Side-chain substitutions in a minibinder against an M23 peptidase

A tyrosine sits on a loop of our target, a bacterial peptidase M23 domain-containing protein, offering a broad ring to lean on and a hydroxyl for hydrogen bonding. We follow variants of an 86-residue minibinder modelled against it. All structures and binding effects here come from computation, not laboratory measurement.

The target: MIKTGFLLVILFFNLGLGYRLPINALGRNSISSLKLTEIGEFGLLRKERPHVPAHLHTGIDIKRPTNNYQNEPIYPIFEGIVISKRQDGPYAQLIIEHGGDHKFWTVYEHISGIEVDLFDSVSTETKIARFMNRNELNKYGWQFDHFHFEILKVQPIKLKQNNLNPERLFSSYTLVAYTKEDLNKYFYDPLDFLEKHLN

The starting binder: SDSFFDDDGVDVSKLLQEFQLEELEVLIFHAEILAAQAAAGNEESLEILKKVVKAAVSLIEDIAENGGKELLEDSELVQAFLKAIQ

That tyrosine is the target's Tyr178, and it meets the binder's first two helices. Each trial makes two substitutions in the incumbent, the best binder so far, and is judged against it.

Trial 1 puts tryptophan in place of Ile48, which rests on the target's Tyr178, and histidine in place of Asp62, which hydrogen-bonds to target His51. Do these second-helix substitutions raise binding?

Result: They don't; predicted binding is about flat, and the incumbent stays. In a shifted pose, Trp48 touches target Tyr178 and Ala54, while His62 meets His51 without the hydrogen bond. Gains and losses may cancel.

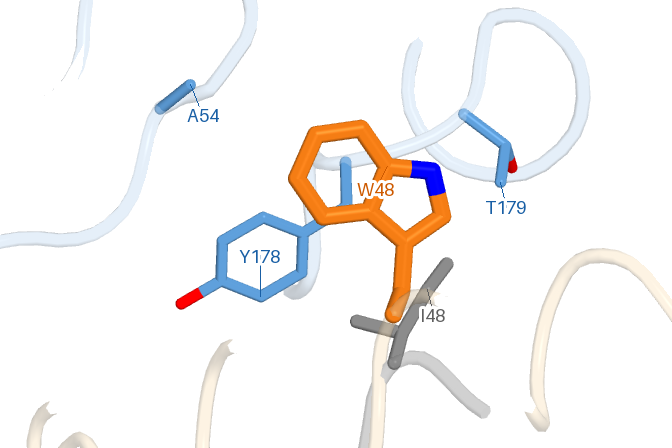
Tryptophan (orange) in place of Ile48 (gray), with target Ala54, Tyr178 and Thr179 in blue. These views use one predicted model apiece and draw its polar contacts as dashes; the discussion ignores those that don't recur across predictions.

Trial 2 tries valine in place of Phe4, a loop residue grazing target Arg49 and Tyr91, and leucine in place of Val26, which lies against target Tyr173. Is binding lower or higher?

Result: Far lower, as modelled. The binder moves, Val4 meets target Tyr91, and Leu26 trades Tyr173 for Ser171. Nearby first-helix contacts vanish, so the longer leucine may crowd that helix out of position.

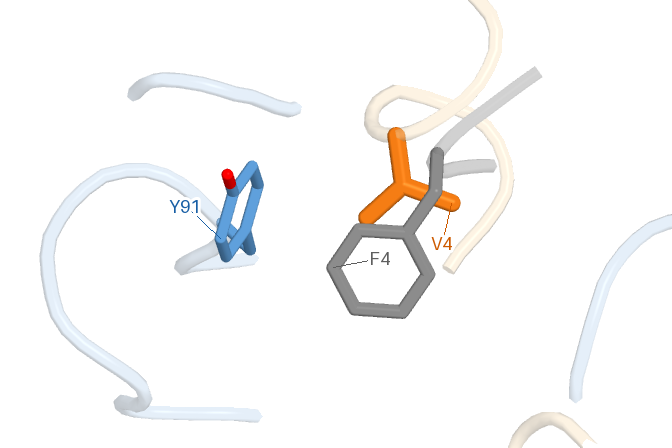
Valine in place of Phe4, beside target Tyr91.

Trial 3 puts alanine in place of both Ser1, which has no steady partner, and Leu34, which leans on target Tyr178. Is the binder likely to be stickier?

Result: No, it is predicted to be much less sticky. No reliable bound arrangement emerges. Removing leucine's hydrophobic cover from the tyrosine is a plausible cause, though the substitutions cannot be separated.

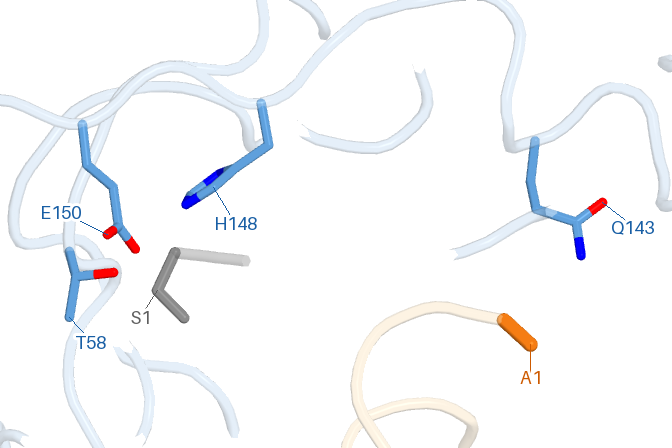
Alanine in place of Ser1, overlaid on the earlier pose near target Thr58, His148 and Glu150.

Trial 4 gives the first helix tryptophan in place of Val26, next to target Tyr173, and arginine in place of Phe29, which covers target Ile157 and Thr174. Is this positive, negative or null for affinity?

Result: Strongly negative, by prediction. The binder cannot be placed with confidence. Tryptophan may be too bulky here, and charged arginine seems a poor partner for isoleucine.

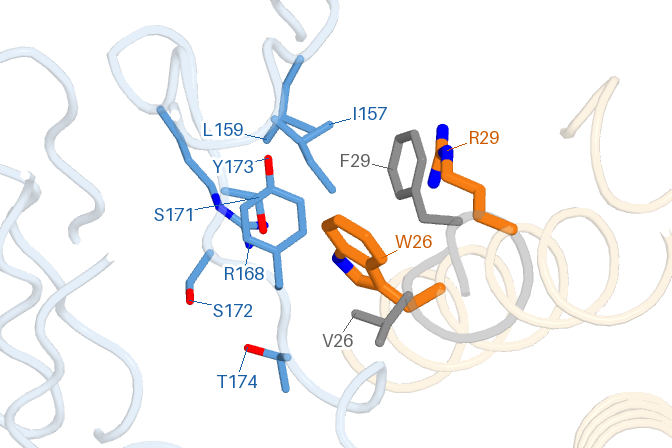
Tryptophan and arginine in place of Val26 and Phe29, with target Ile157, Tyr173 and Thr174.

Trial 5 uses arginine in place of Asp2, which lacks a consistent contact, and histidine in place of Glu44, a second-helix residue touching target Thr179. Would this disrupt binding?

Result: Yes, modelled binding is badly disrupted. Arg2 reaches target His110 and His146, His44 meets Tyr178, and the displaced first helix loses packing against the target's Tyr173, Pro53 and Thr174. The new contacts apparently fail to repay that loss.

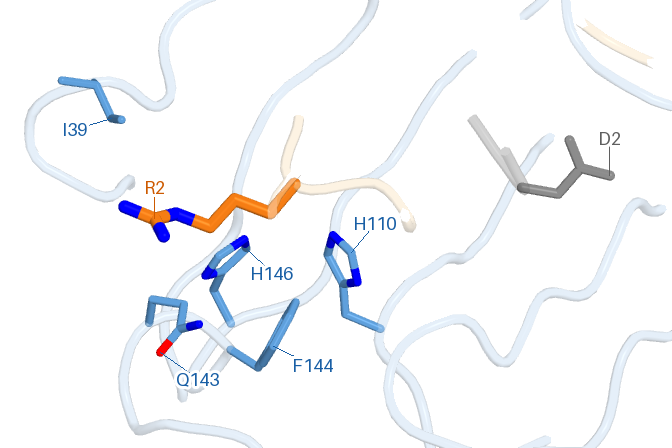
Arginine in place of Asp2, with the old binder overlaid on the new pose near target His110 and His146.

Trial 6 puts serine in place of the unengaged Asp2 and proline in place of Asp8, which forms a salt bridge with target Arg46 but also sits near target Asp61. Is binding tightened or loosened?

Result: Tightened, by the look of the prediction, and both substitutions carry forward. Ser2 lies against target Tyr173 and bonds to it through the backbone, while Pro8 only brushes the surface. Shedding two negative charges may ease repulsion, and proline may steady the loop.

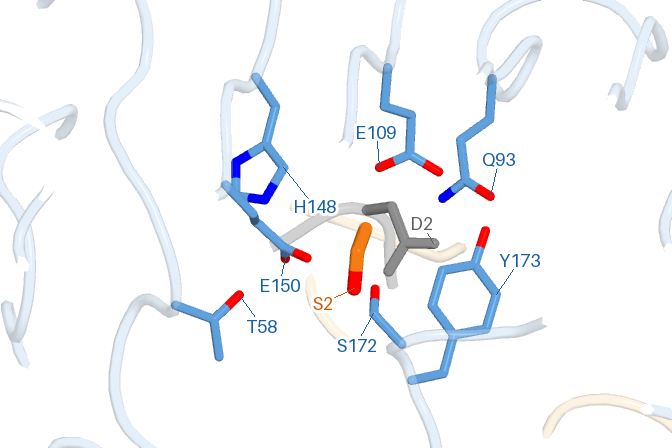
Serine in place of Asp2, with target Glu109, Glu150 and Tyr173.

Trial 7 tries lysine in place of Phe19, now just grazing target Asp88 from the first helix, and glutamate in place of Leu77, which has no steady partner on the fourth. Does this raise binding?

Result: It does in the model, and this becomes the incumbent. Lys19 forms a salt bridge with target Asp88 and lies along Tyr91, which may outweigh the like charge of nearby target Arg86. Glu77 just reaches target Lys160, so either new charge could contribute.

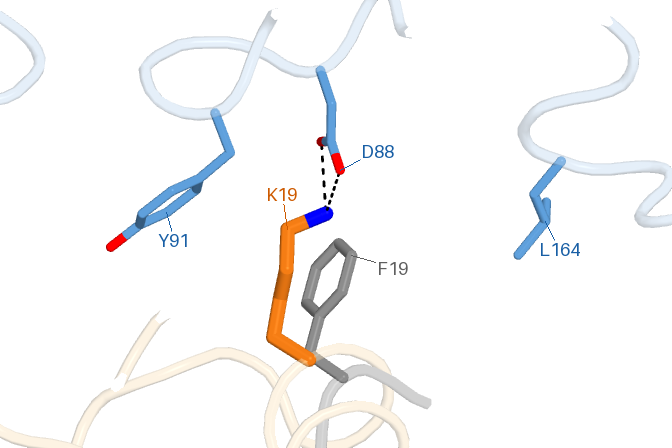
Lysine in place of Phe19, with target Asp88, Tyr91 and Leu164.

Trial 8 puts asparagine in place of Ser1, whose backbone now bonds to target His110 and His148, and phenylalanine in place of Glu22, which bridges target Arg86 and Arg168. Is binding lower or higher?

Result: Much lower, by prediction, with no trustworthy pose. The likelier cause is the loss of Glu22, since an uncharged ring cannot form salt bridges with the arginines.

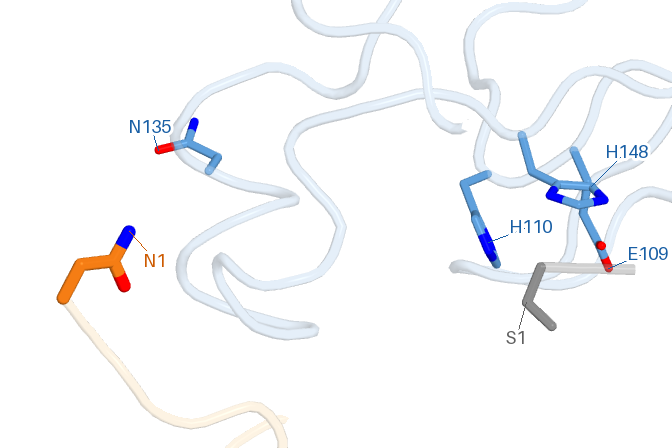
Asparagine in place of Ser1, overlaid on the earlier pose near target His110 and His148.

Trial 9 uses threonine in place of Val12, a loop residue against target His51, and glutamine in place of Ile48, against target Tyr178. Is the binder likely to be stickier?

Result: No, it is expected to be far less sticky. Thr12 leaves His51 and only skims target Arg49 and Pro50, while Gln48 still touches Tyr178. Both add polar groups where hydrophobic packing probably serves better.

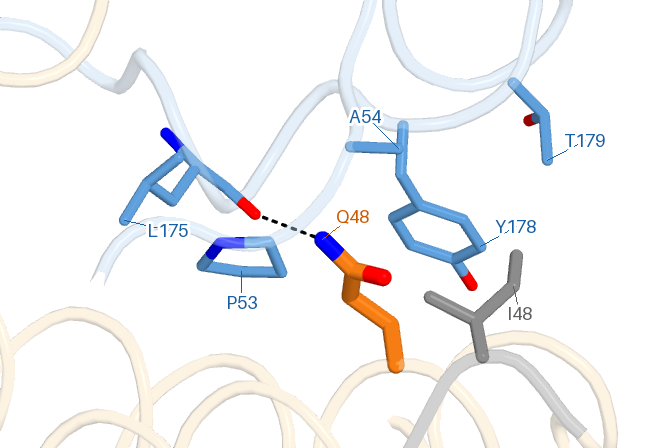
Glutamine in place of Ile48, with target Pro53, Ala54 and Tyr178.

Trial 10 puts glutamate in place of Pro8, now resting on target Ile39 and Arg46, and glutamine in place of His30. This first-helix histidine nestles among target Thr174, Val176 and Tyr178, hydrogen-bonding to Tyr178 and the Tyr173 backbone. Is the pair positive, negative or null for affinity?

Result: Sharply negative, as computed. Glu8 finds no steady partner. Gln30 bonds to the target's Thr174 backbone and still touches Tyr178, but loses both original hydrogen bonds. A flexible amide may be unable to reproduce the ring's geometry.

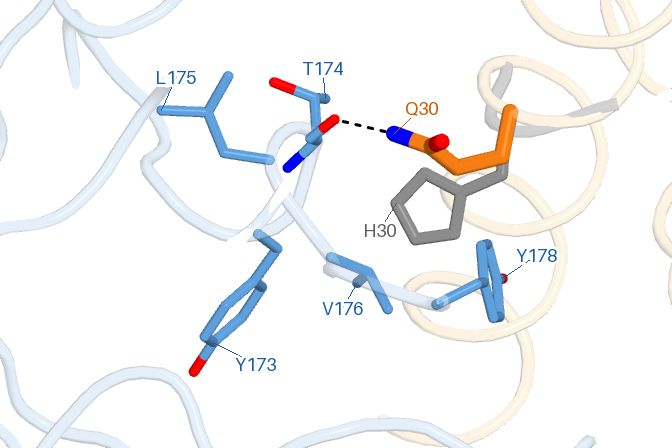
Glutamine in place of His30, with target Tyr173, Thr174 and Tyr178.

Trial 11 pairs glutamate in place of Pro8, beside target Ile39 and Arg46, with lysine in place of Val10, whose backbone bonds to target Arg49. Would this disrupt binding?

Result: Yes, severely, in the model. Neither new residue holds a contact, the pose shifts, and the binder's Ser1 and Phe5 lose backbone hydrogen bonds. The loop may depend on a shape that these long, charged residues do not support.

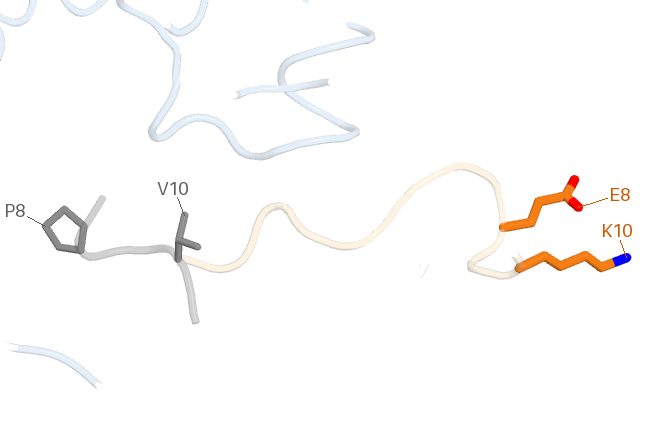
Glutamate and lysine in place of Pro8 and Val10, with the old binder overlaid on the new pose.

Trial 12 tries asparagine in place of Ser2, now hydrogen-bonded to target Glu109, His148 and Glu150, and leucine in place of Ala55, tucked against target His51 and Pro53. Is binding tightened or loosened?

Result: Greatly loosened, going by the prediction. The binder shifts, Asn2 moves to target Thr174, Leu55 keeps only His51, and binder Glu22 loses its bridge to target Arg86. Either site may lack room for a larger side chain.

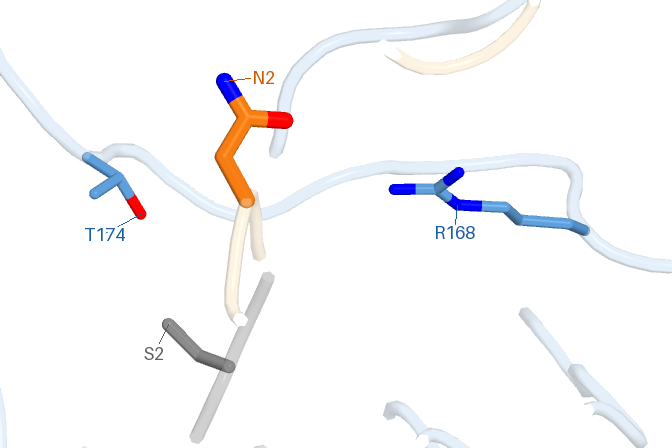
Asparagine in place of Ser2, with the old binder overlaid on the new pose near target Arg168 and Thr174.

Trial 13 puts tyrosine in place of Phe5, which touches target Val52 and bonds through its backbone to Arg49, and asparagine in place of Ala55, beside target His51 and Pro53. Does this raise binding?

Result: It doesn't; predicted binding falls steeply. The pose shifts, and Tyr5 adds contacts with target His55 and Leu175, but Asn55 loses Pro53, just as leucine did. That shared loss suggests the second helix needs a small residue here.

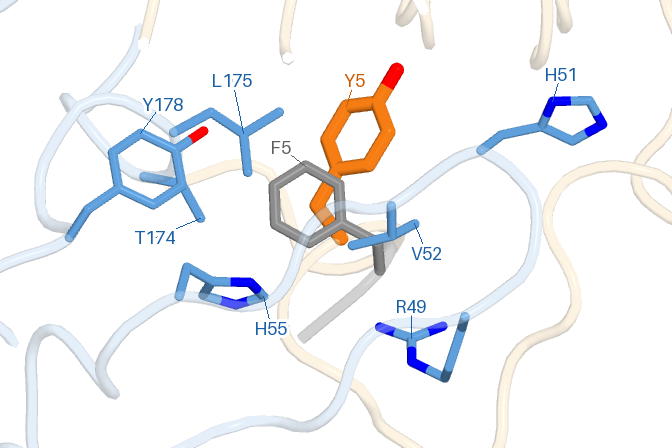
Tyrosine in place of Phe5, with target Arg49, Val52, His55 and Leu175.

Trial 14 uses histidine in place of both Glu23, a first-helix residue with no steady partner, and Glu44, which touches target Thr179. Is binding lower or higher?

Result: Higher, as modelled, and both substitutions join the incumbent. His23 hydrogen-bonds to the backbone of target His51, His44 scarcely reaches Thr179, and binder Phe5 gains contacts with target His55 and Tyr178. Histidine can donate a hydrogen bond to a backbone carbonyl, which charged glutamate cannot, so His23 is a plausible but unproven source of the gain.

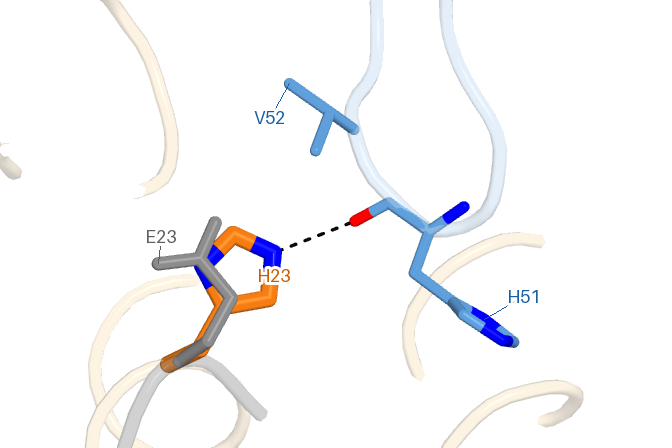
Histidine in place of Glu23, with target His51 and Val52.

Trial 15 puts aspartate in place of both Pro8, which rests on target Ile39, and Val10, now only skimming target Arg49, Tyr91 and Phe144. Is the binder likely to be stickier?

Result: No, it is predicted to be less sticky. Asp8 touches target Gln143, Asp10 bonds through its backbone to Arg49, and neighbouring loop contacts reshuffle. These contacts do not clearly explain the decline.

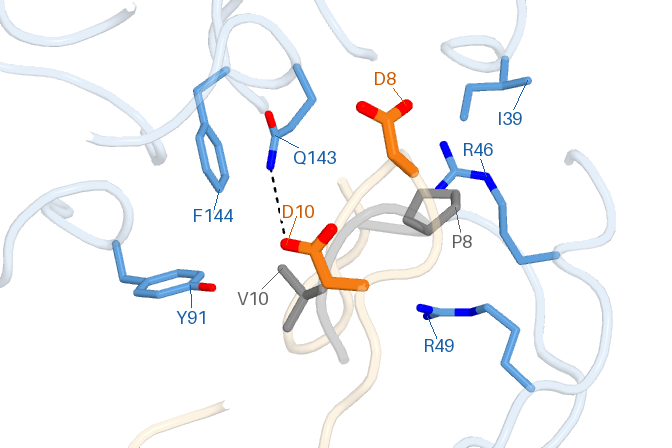
Aspartate in place of Pro8 and Val10, with target Ile39, Arg49 and Gln143.

Trial 16 tries phenylalanine in place of Pro8, against target Ile39, and asparagine in place of Leu34, against target Tyr178. Is this positive, negative or null for affinity?

Result: Heavily negative, by prediction. Phe8 keeps target Ile39 and adds Gln143 and His146, but Asn34 holds no steady contact. Together with the earlier alanine variant, this hints that position 34 needs a sizeable hydrophobic side chain.

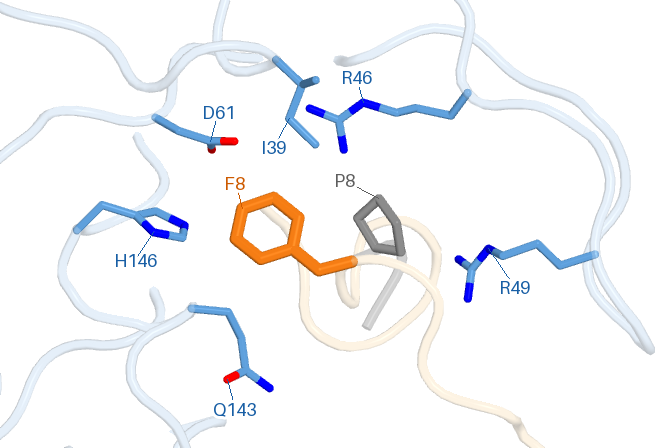
Phenylalanine in place of Pro8, with target Ile39, Gln143 and His146.

Trial 17 puts glutamate in place of Asp6, which hydrogen-bonds to target Arg46, His55 and Thr58 and touches His57, and histidine in place of Leu27, which lies on target Pro53. Would this disrupt binding?

Result: Yes, computed binding is much weaker. Glu6 moves to target Arg49 and Tyr91, both of which binder Phe4 loses. His27 keeps target Pro53 and bonds to the His51 backbone. Glutamate's extra carbon may unsettle the loop, though a more polar residue at 27 could also cost.

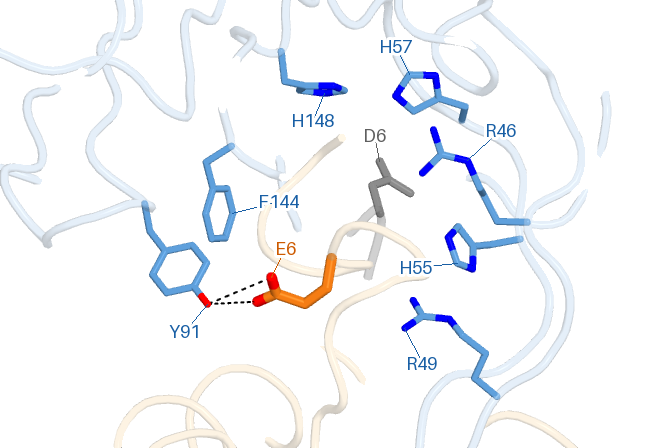
Glutamate in place of Asp6, with target Arg49, His55 and Tyr91.

The best design overall comes from trial 14 and is predicted to bind far better than the start. It carries Ser2, Pro8, Lys19, His23, His44 and Glu77.

Its sequence: SSSFFDDPGVDVSKLLQEKQLEHLEVLIFHAEILAAQAAAGNEHSLEILKKVVKAAVSLIEDIAENGGKELLEDSEEVQAFLKAIQ

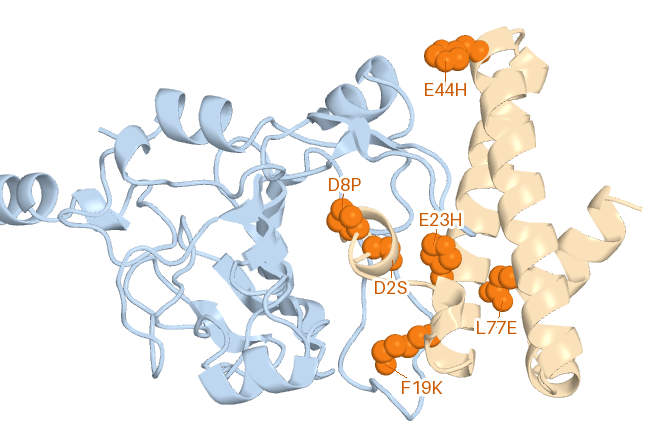
The final complex, with the target pale blue, the binder pale orange and side chains that differ from the start as orange spheres.

What does this target want? Because substitutions come in pairs, each preference is an inference. The predictions favor hydrophobic binder residues Leu34, Ile48 and Val52 around target Tyr178, with His30 supplying hydrogen bonds, although tryptophan appears tolerable at 48. They favor compact Val26 against target Tyr173, aromatic Phe29 against Ile157, and small Ala55 against His51 and Pro53, with a hydrogen-bonding histidine at binder position 23.

Around that core, the predictions favor matched charges: binder Glu22 with target Arg86 and Arg168, Lys19 with target Asp88, and Glu76 and Glu77 with target Lys160. The binder's opening loop fares best with serine at 2, aspartate at 6 and proline at 8. The changes to avoid, on these predictions, are extra bulk at 26 or 55, an acid at 8, loss of the acid at 22, and small or polar replacements for the hydrophobic residues covering the target's Tyr178.